Scientist: The surface this antibody Fv covers is a mostly helical patch, with adjoining loops, on an HTH dtxR-type domain-containing protein from Collinsella.

The target is: MALRESGEDYLESIYVLSQRQGIVRSIDVAEYLGVTKASVSKAMATLENNGYVEMGKRDVHLTERGLEVARQMWERHCFFVGLLEDAGVSAEVASQEGCHMEHCLSEESFEKLRAMLGRDGASAPIMTD

The starting design is: VH: QVQLVQSGAEVKKPGSSVKVSCKASGGEFITASTHWVRQAPGQGLEWIGRILPALDTVNYNQKFKGRATITADKSTSTAYMELSSLRSEDTAVYYCARIEGWGQRLFEYWGQGTLVTVSS VL: QIQLTQSPSSLSASVGDRVTITCSASSSVYVMYWYQQKPGKAPKAWIYYTYHIQSGVPSRFSGSGSGTDYTLTISSLQPEDFATYYCQQGANSIFTFGGGTKVEIK

Computed backbone of the complex, before any changes:
């Protein structure tokens, strides 16, 4: 299944919430993203069917596959926000536009762009003693 | 490999100014940012400000705005930090530190530090 | 400007102990950066993007957290880990450090 932009937002939200509070419920995701409970329920079912999340009785967990996607999207978010801020864009606009930019690129294109603009520590050179 | 070499220790009187230099070798000085961080004896790290030479933009910790001036000389790959109206509490080791590339926030390279002592 | 509060300010622990250092931000940040500093030396980059360890940093070090609460953990303290550890953030192109946590080996 091709993972859509909204699916990536859901995985990222679960990741962020899990770091804050341990147990993540669908209502928490709905509040965080500003979407309806019905939308969350439908998205979780799709993500579970495709192996990105596991639904418990009262909570949702990222699978290993889901965690990988969520971390990648969060790192992209941080990079684009930082880039826009360096360019002089306000924090509010950088956050909003950084969120949109993180979904626009394939992984290959993102890595090539990041390398051209300098390096985030995520891809730091291997140093041997 | 980026190396940052700072100017030597300074002893200053209250009310005067100090200007510390940081010469970079290696890497791309224009596209990196140079930051100034100080550490008073027995105290923690305190960010003063930074310069992005490609854009000639400078950002300051609000605490130092009006007293600190950060500049760069692109032709010599050297950044400068000048602190005016010195007081005894400005006694510290002043580090330059460098972030490689835009959008990054990690201080990957540090200078050796410059001790500035402010005493009567 | 976002204030970072580290806890504890100092600690003493035995070789082999698990050590946890916390960093709390006054408002939410995206990621946290950590530095190790030994006496008389400049700080060294240690952890970036909250959980990535720098090349050459021992695998006993790890980081976690999000929002306002972040941690650095040493799973089995070694004598060479005696140092002060600082957290740092750079939101809005304004950088701040935590107050530091001094780790002493008993």

Colleague: The structures and outcomes here all come from computation, not measurement. Numbering is sequential along each chain. Residues marked heavy or light are the binder's, and the rest are the target's. The baseline is the best design so far.

Scientist: Light Ser93, in CDR-L3, only grazes Glu85 and Asp86. Tell me whether light Ser93→Asn leaves binding better or worse than at the start.

Colleague: Better, by prediction, so this becomes the baseline. The asparagine hydrogen-bonds to the Glu85 backbone, probably helped by its longer reach. Light Asn92 also gains a bond to the target's Ala91 backbone.

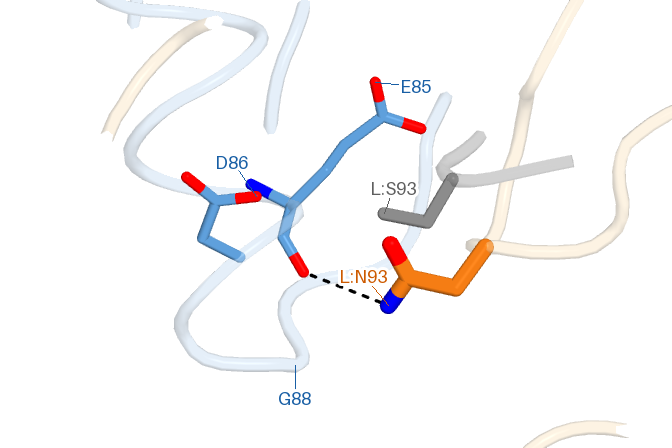
Light Ser93→Asn beside Glu85 and Asp86, with the old side chain gray, the new one orange and target residues blue. Only one of the repeated predictions is pictured each time, with dashes for its possible hydrogen bonds; the text goes by what most predictions agree on, which may be fewer bonds.

Scientist: Light Tyr30, in CDR-L1, rests against Val81. How would you describe the impact of light Tyr30→Leu?

Colleague: Negligible, the predictions say, and the baseline stays. Leucine touches Trp74, His77 and Val81, so one hydrophobic side chain seems to substitute for another.

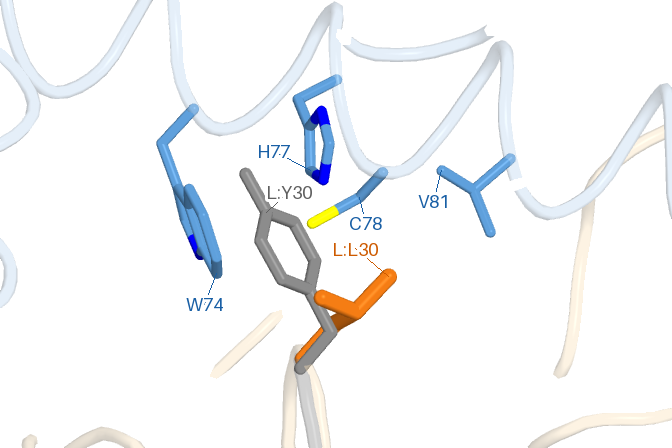
Light Tyr30→Leu near Trp74, His77 and Val81, with the old binder laid onto the new pose.

Scientist: Heavy Arg105, in CDR-H3, forms salt bridges with Glu85 and Asp86 and hydrogen-bonds to the Gly82 backbone. Might heavy Arg105→Trp make a weaker binder?

Colleague: Yes, a far weaker one by prediction, and it is dropped. No reliable pose emerges, but tryptophan lacks the positive charge that presumably suits this acidic pair.

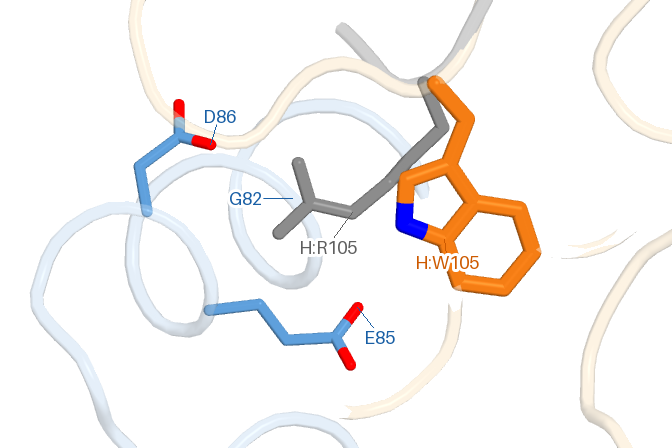
Heavy Arg105→Trp near Gly82, Glu85 and Asp86, with the variant laid onto the baseline pose.

Scientist: Heavy Gly103, in CDR-H3, hydrogen-bonds through its backbone to Asp86, and light Tyr30 touches Val81. Is binding better or worse with heavy Gly103→His and light Tyr30→Gln?

Colleague: Far worse, as modelled, so neither is kept. The binder's placement is uncertain. Histidine may crowd the glycine's spot, or polar glutamine may suit Val81 poorly, and this candidate can't separate the two.

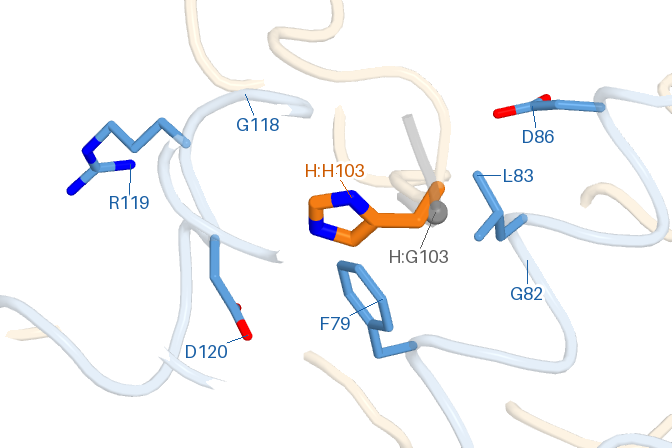
Heavy Gly103→His among Phe79, Gly82, Leu83 and Asp86.

Scientist: Light Tyr51, in CDR-L2, lies against Val16, Gln19 and Trp74. What impact does light Tyr51→Leu have?

Colleague: Next to none is predicted, so the baseline holds. Leucine keeps those contacts and adds Tyr15, which suggests nonpolar bulk serves here without a ring.

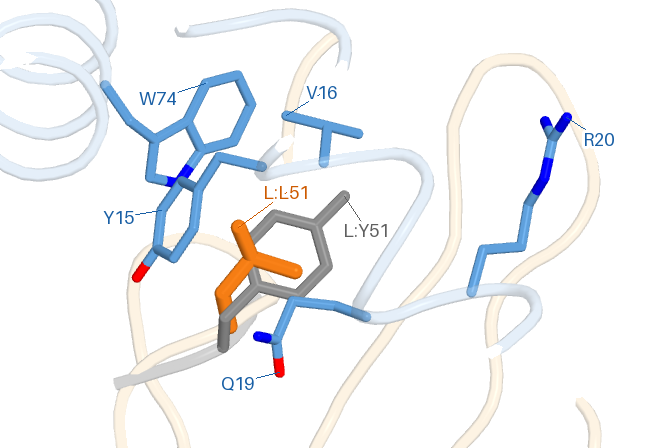
Light Tyr51→Leu with Tyr15, Val16, Gln19 and Trp74.

Scientist: In CDR-H3, heavy Gly101 skims Leu117 and Gly118, while heavy Gly103 bonds to Asp86. I wonder whether heavy Gly101→Asn with heavy Gly103→Leu weakens binding.

Colleague: Yes, predicted binding is far weaker, and both are discarded. There is no dependable pose to inspect. Glycine allows tight turns and close approaches, which either new side chain might prevent.

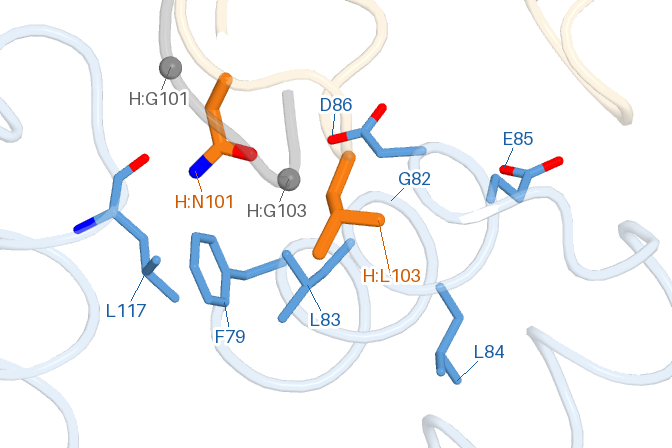
Heavy Gly103→Leu and heavy Gly101→Asn near Leu83, Asp86 and Leu117, with the variant laid onto the baseline pose.

Scientist: Heavy Glu28, in CDR-H1, hardly reaches Ala122. Light His52, in CDR-L2, hydrogen-bonds to Tyr15 and Glu75 and leans on Arg71 and Glu75. Tell me how heavy Glu28→Asn with light His52→Phe compares.

Colleague: Better, by computation, and both enter the baseline. Heavy Asn28 has no stable contact, while light Phe52 gives up the hydrogen bonds and lies against Arg71, Trp74 and Glu75. Aromatic packing is a plausible reason, though neither edit appears alone.

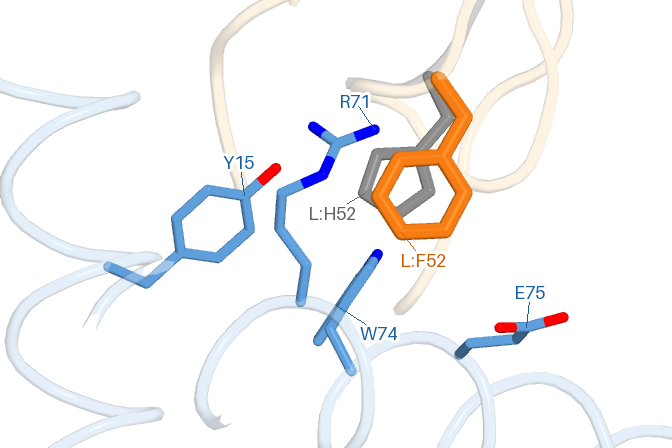
Light His52→Phe with Tyr15, Arg71, Trp74 and Glu75.

Scientist: Heavy Glu108, in CDR-H3, forms a salt bridge with Arg119. How would you describe the effect of heavy Glu108→Tyr?

Colleague: Negligible in the prediction, so the glutamate stays. Tyrosine rests on Arg119, and that contact may offset the lost charge pairing.

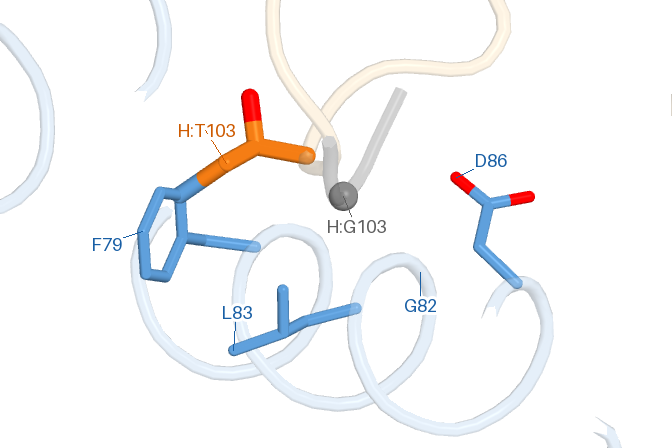
Heavy Gly103→Thr with Phe79, Gly82, Leu83 and Asp86.

Scientist: That takes one candidate out of turn. Just before it, on the same baseline, comes heavy Gly103→Thr with light Tyr49→Ala. The glycine bonds to Asp86, while the CDR-L2 tyrosine makes a backbone hydrogen bond to Trp74 and covers Glu75 and Cys78. Is that pair weaker?

Colleague: Yes, far weaker by prediction, with no trustworthy pose, and it is set aside. Branched threonine may crowd the loop, and alanine removes most of the tyrosine's packing surface. Either could be responsible.

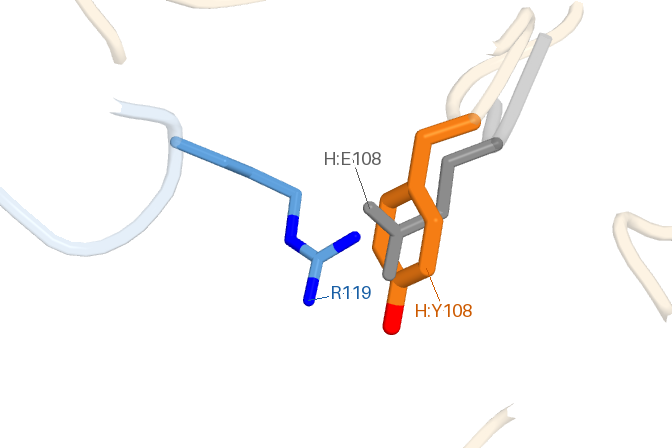
Heavy Glu108→Tyr beside Arg119.

Scientist: Light Tyr49 touches Trp74, Glu75 and Cys78, and light Tyr51 now meets Tyr15, Gln19 and Trp74. Does light Tyr49→Val with light Tyr51→Gln bind better or worse?

Colleague: Far worse, as computed, so both tyrosines stay. Valine scarcely reaches Cys78, glutamine hydrogen-bonds to Tyr15, and light Phe52 loses Arg71 and Glu75. Packing seems to loosen across the loop.

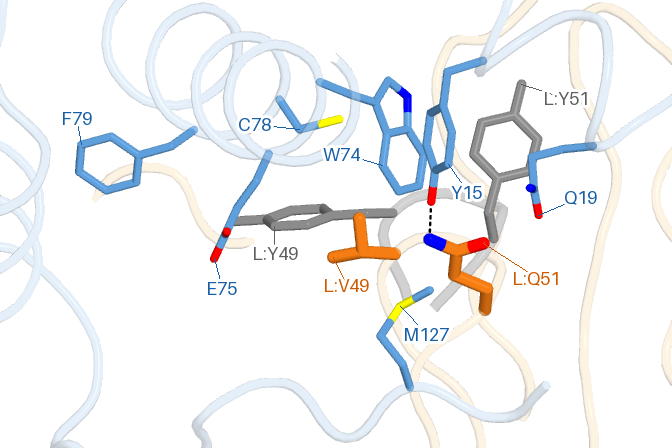
Light Tyr51→Gln and light Tyr49→Val with Tyr15, Trp74, Glu75 and Cys78.

Scientist: Light Val31, in CDR-L1, just brushes Cys78. What is the impact of light Val31→Leu?

Colleague: Negligible, as modelled, and it isn't carried forward. Leucine settles against Trp74 and Cys78, but light Tyr30 trades Cys78 and Val81 for Ser95, so gains and losses may cancel.

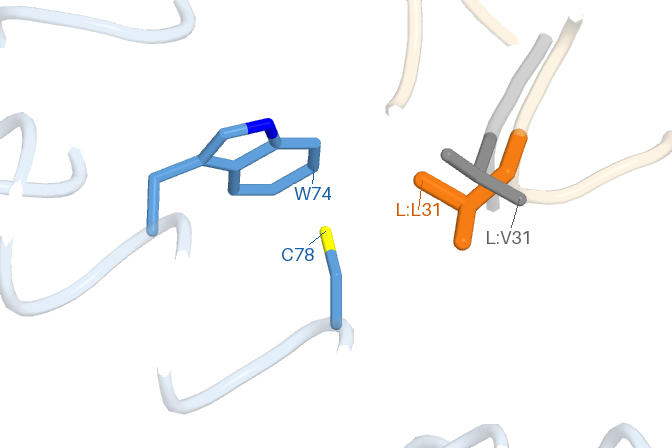
Light Val31→Leu beside Trp74 and Cys78.

Scientist: Light Asn92, in CDR-L3, bonds through its backbone to Glu85, and both touches and hydrogen-bonds to the target's Ala91. Might light Asn92→His weaken binding?

Colleague: It is predicted to be no weaker, just equivalent, so the baseline stands. Histidine loses the bond to target Ala91 but still touches it. The backbone bond to Glu85 survives, perhaps explaining the tolerance.

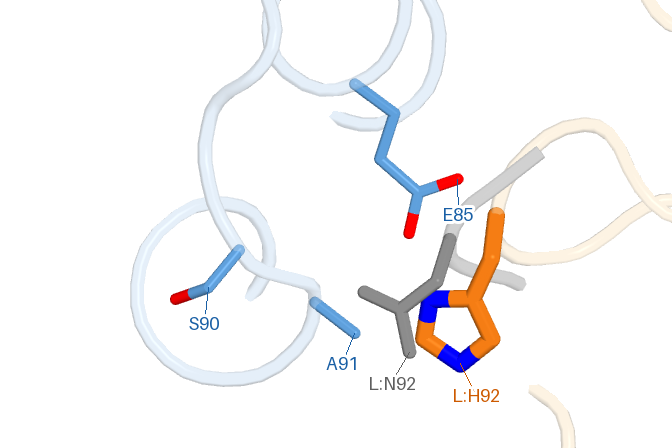
Light Asn92→His with the target's Glu85, Ser90 and Ala91.

Scientist: Heavy Glu100, in CDR-H3, lies against Arg119, and light Tyr49 still meets Trp74, Glu75 and Cys78. Tell me whether heavy Glu100→Trp with light Tyr49→Val does better or worse.

Colleague: Far worse by prediction, and neither is kept. Tryptophan spreads over Gly118, Arg119 and Gly121, but valine retains only Cys78, and light Phe52 loses Trp74. The missing tyrosine is a recurring suspect, though not an isolated cause.

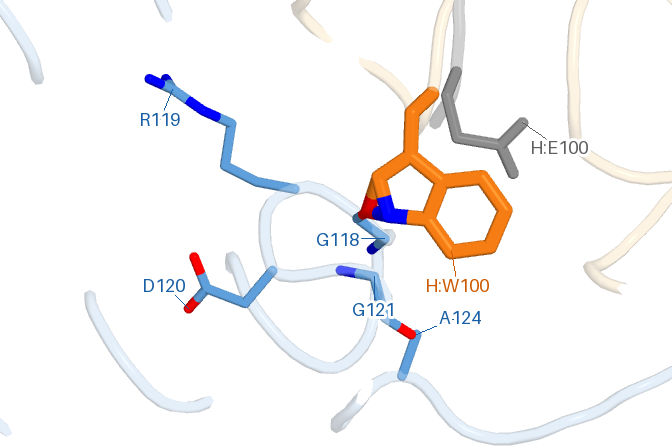
Heavy Glu100→Trp with Gly118, Arg119 and Gly121.

Scientist: With heavy Glu100 on Arg119, and light Tyr51 on Tyr15, Gln19 and Trp74, how would you describe heavy Glu100→Val plus light Tyr51→Ala?

Colleague: Strongly negative for predicted binding, so the baseline is unchanged. Valine touches Asp120, and alanine keeps only Gln19. The binder shifts, losing backbone bonds to Leu117 and Asp86 and the Arg119 salt bridge. Either edit might be what unseats it.

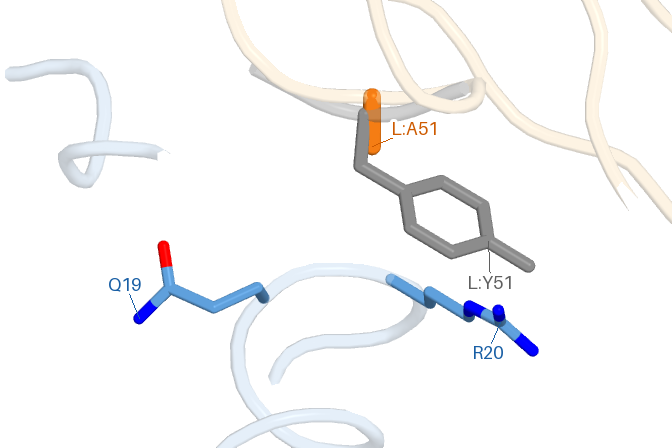
Light Tyr51→Ala near Gln19 and Arg20, with the old binder laid onto the new pose.

Scientist: Heavy Trp102, in CDR-H3, contacts Leu83, Asp86 and Leu117, sharing a backbone-to-backbone hydrogen bond with Leu117. Light Ala91, in CDR-L3, grazes the target's Glu85 and Ala91. I wonder whether heavy Trp102→Leu with light Ala91→Gln makes a weaker binder.

Colleague: Not weaker; predicted stronger, in fact, and both are kept. Leucine preserves the bond and contact with Leu117, and glutamine rests on target Ala91. Heavy Thr31 gains Leu117 and heavy Leu55 gains Asp86, though light Asn93 loses its Glu85 bond. The smaller leucine may let neighbouring loops settle closer, but the credit can't be divided.

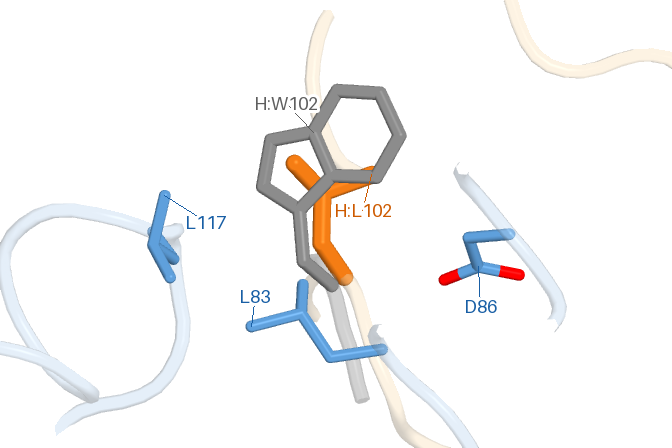
Heavy Trp102→Leu with Leu83, Asp86 and Leu117.

Scientist: Which design comes out best overall?

Colleague: The one carrying heavy Glu28→Asn, heavy Trp102→Leu, light His52→Phe, light Ala91→Gln and light Ser93→Asn. Its interface is confidently modelled, and its predicted binding is far better than the start's.

Its sequence is: VH: QVQLVQSGAEVKKPGSSVKVSCKASGGNFITASTHWVRQAPGQGLEWIGRILPALDTVNYNQKFKGRATITADKSTSTAYMELSSLRSEDTAVYYCARIEGLGQRLFEYWGQGTLVTVSS VL: QIQLTQSPSSLSASVGDRVTITCSASSSVYVMYWYQQKPGKAPKAWIYYTYFIQSGVPSRFSGSGSGTDYTLTISSLQPEDFATYYCQQGQNNIFTFGGGTKVEIK

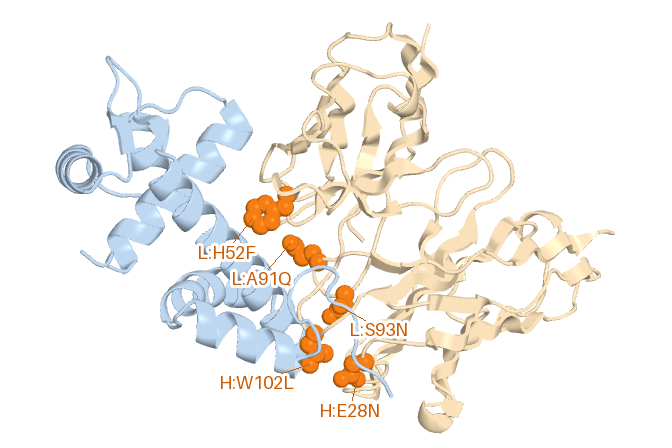
The whole final complex, target pale blue and binder pale orange, with side chains that differ from the start as orange spheres.

Scientist: So what does this target want from a binder?

Colleague: The predictions favor positively charged heavy Arg105 against Glu85 and Asp86, with backbone bonds from heavy Gly103 to Asp86 and heavy Leu102 to Leu117. They also favor a hydrogen-bonding amide at light 93, the only gain traced to a single edit, whose partner ends up being Asp86.

Around Trp74 they favor hydrophobic bulk: tyrosine at light 49, tyrosine or leucine at light 51, and probably phenylalanine at light 52. Light 30, light 31, light 92 and heavy 108 each tolerate a substitute without benefit, so added contact alone isn't enough.

They argue against tryptophan at heavy 105 and, on the evidence of paired edits only, against enlarging heavy Gly103, shrinking light Tyr49, making light 51 small or polar, or making heavy Glu100 hydrophobic.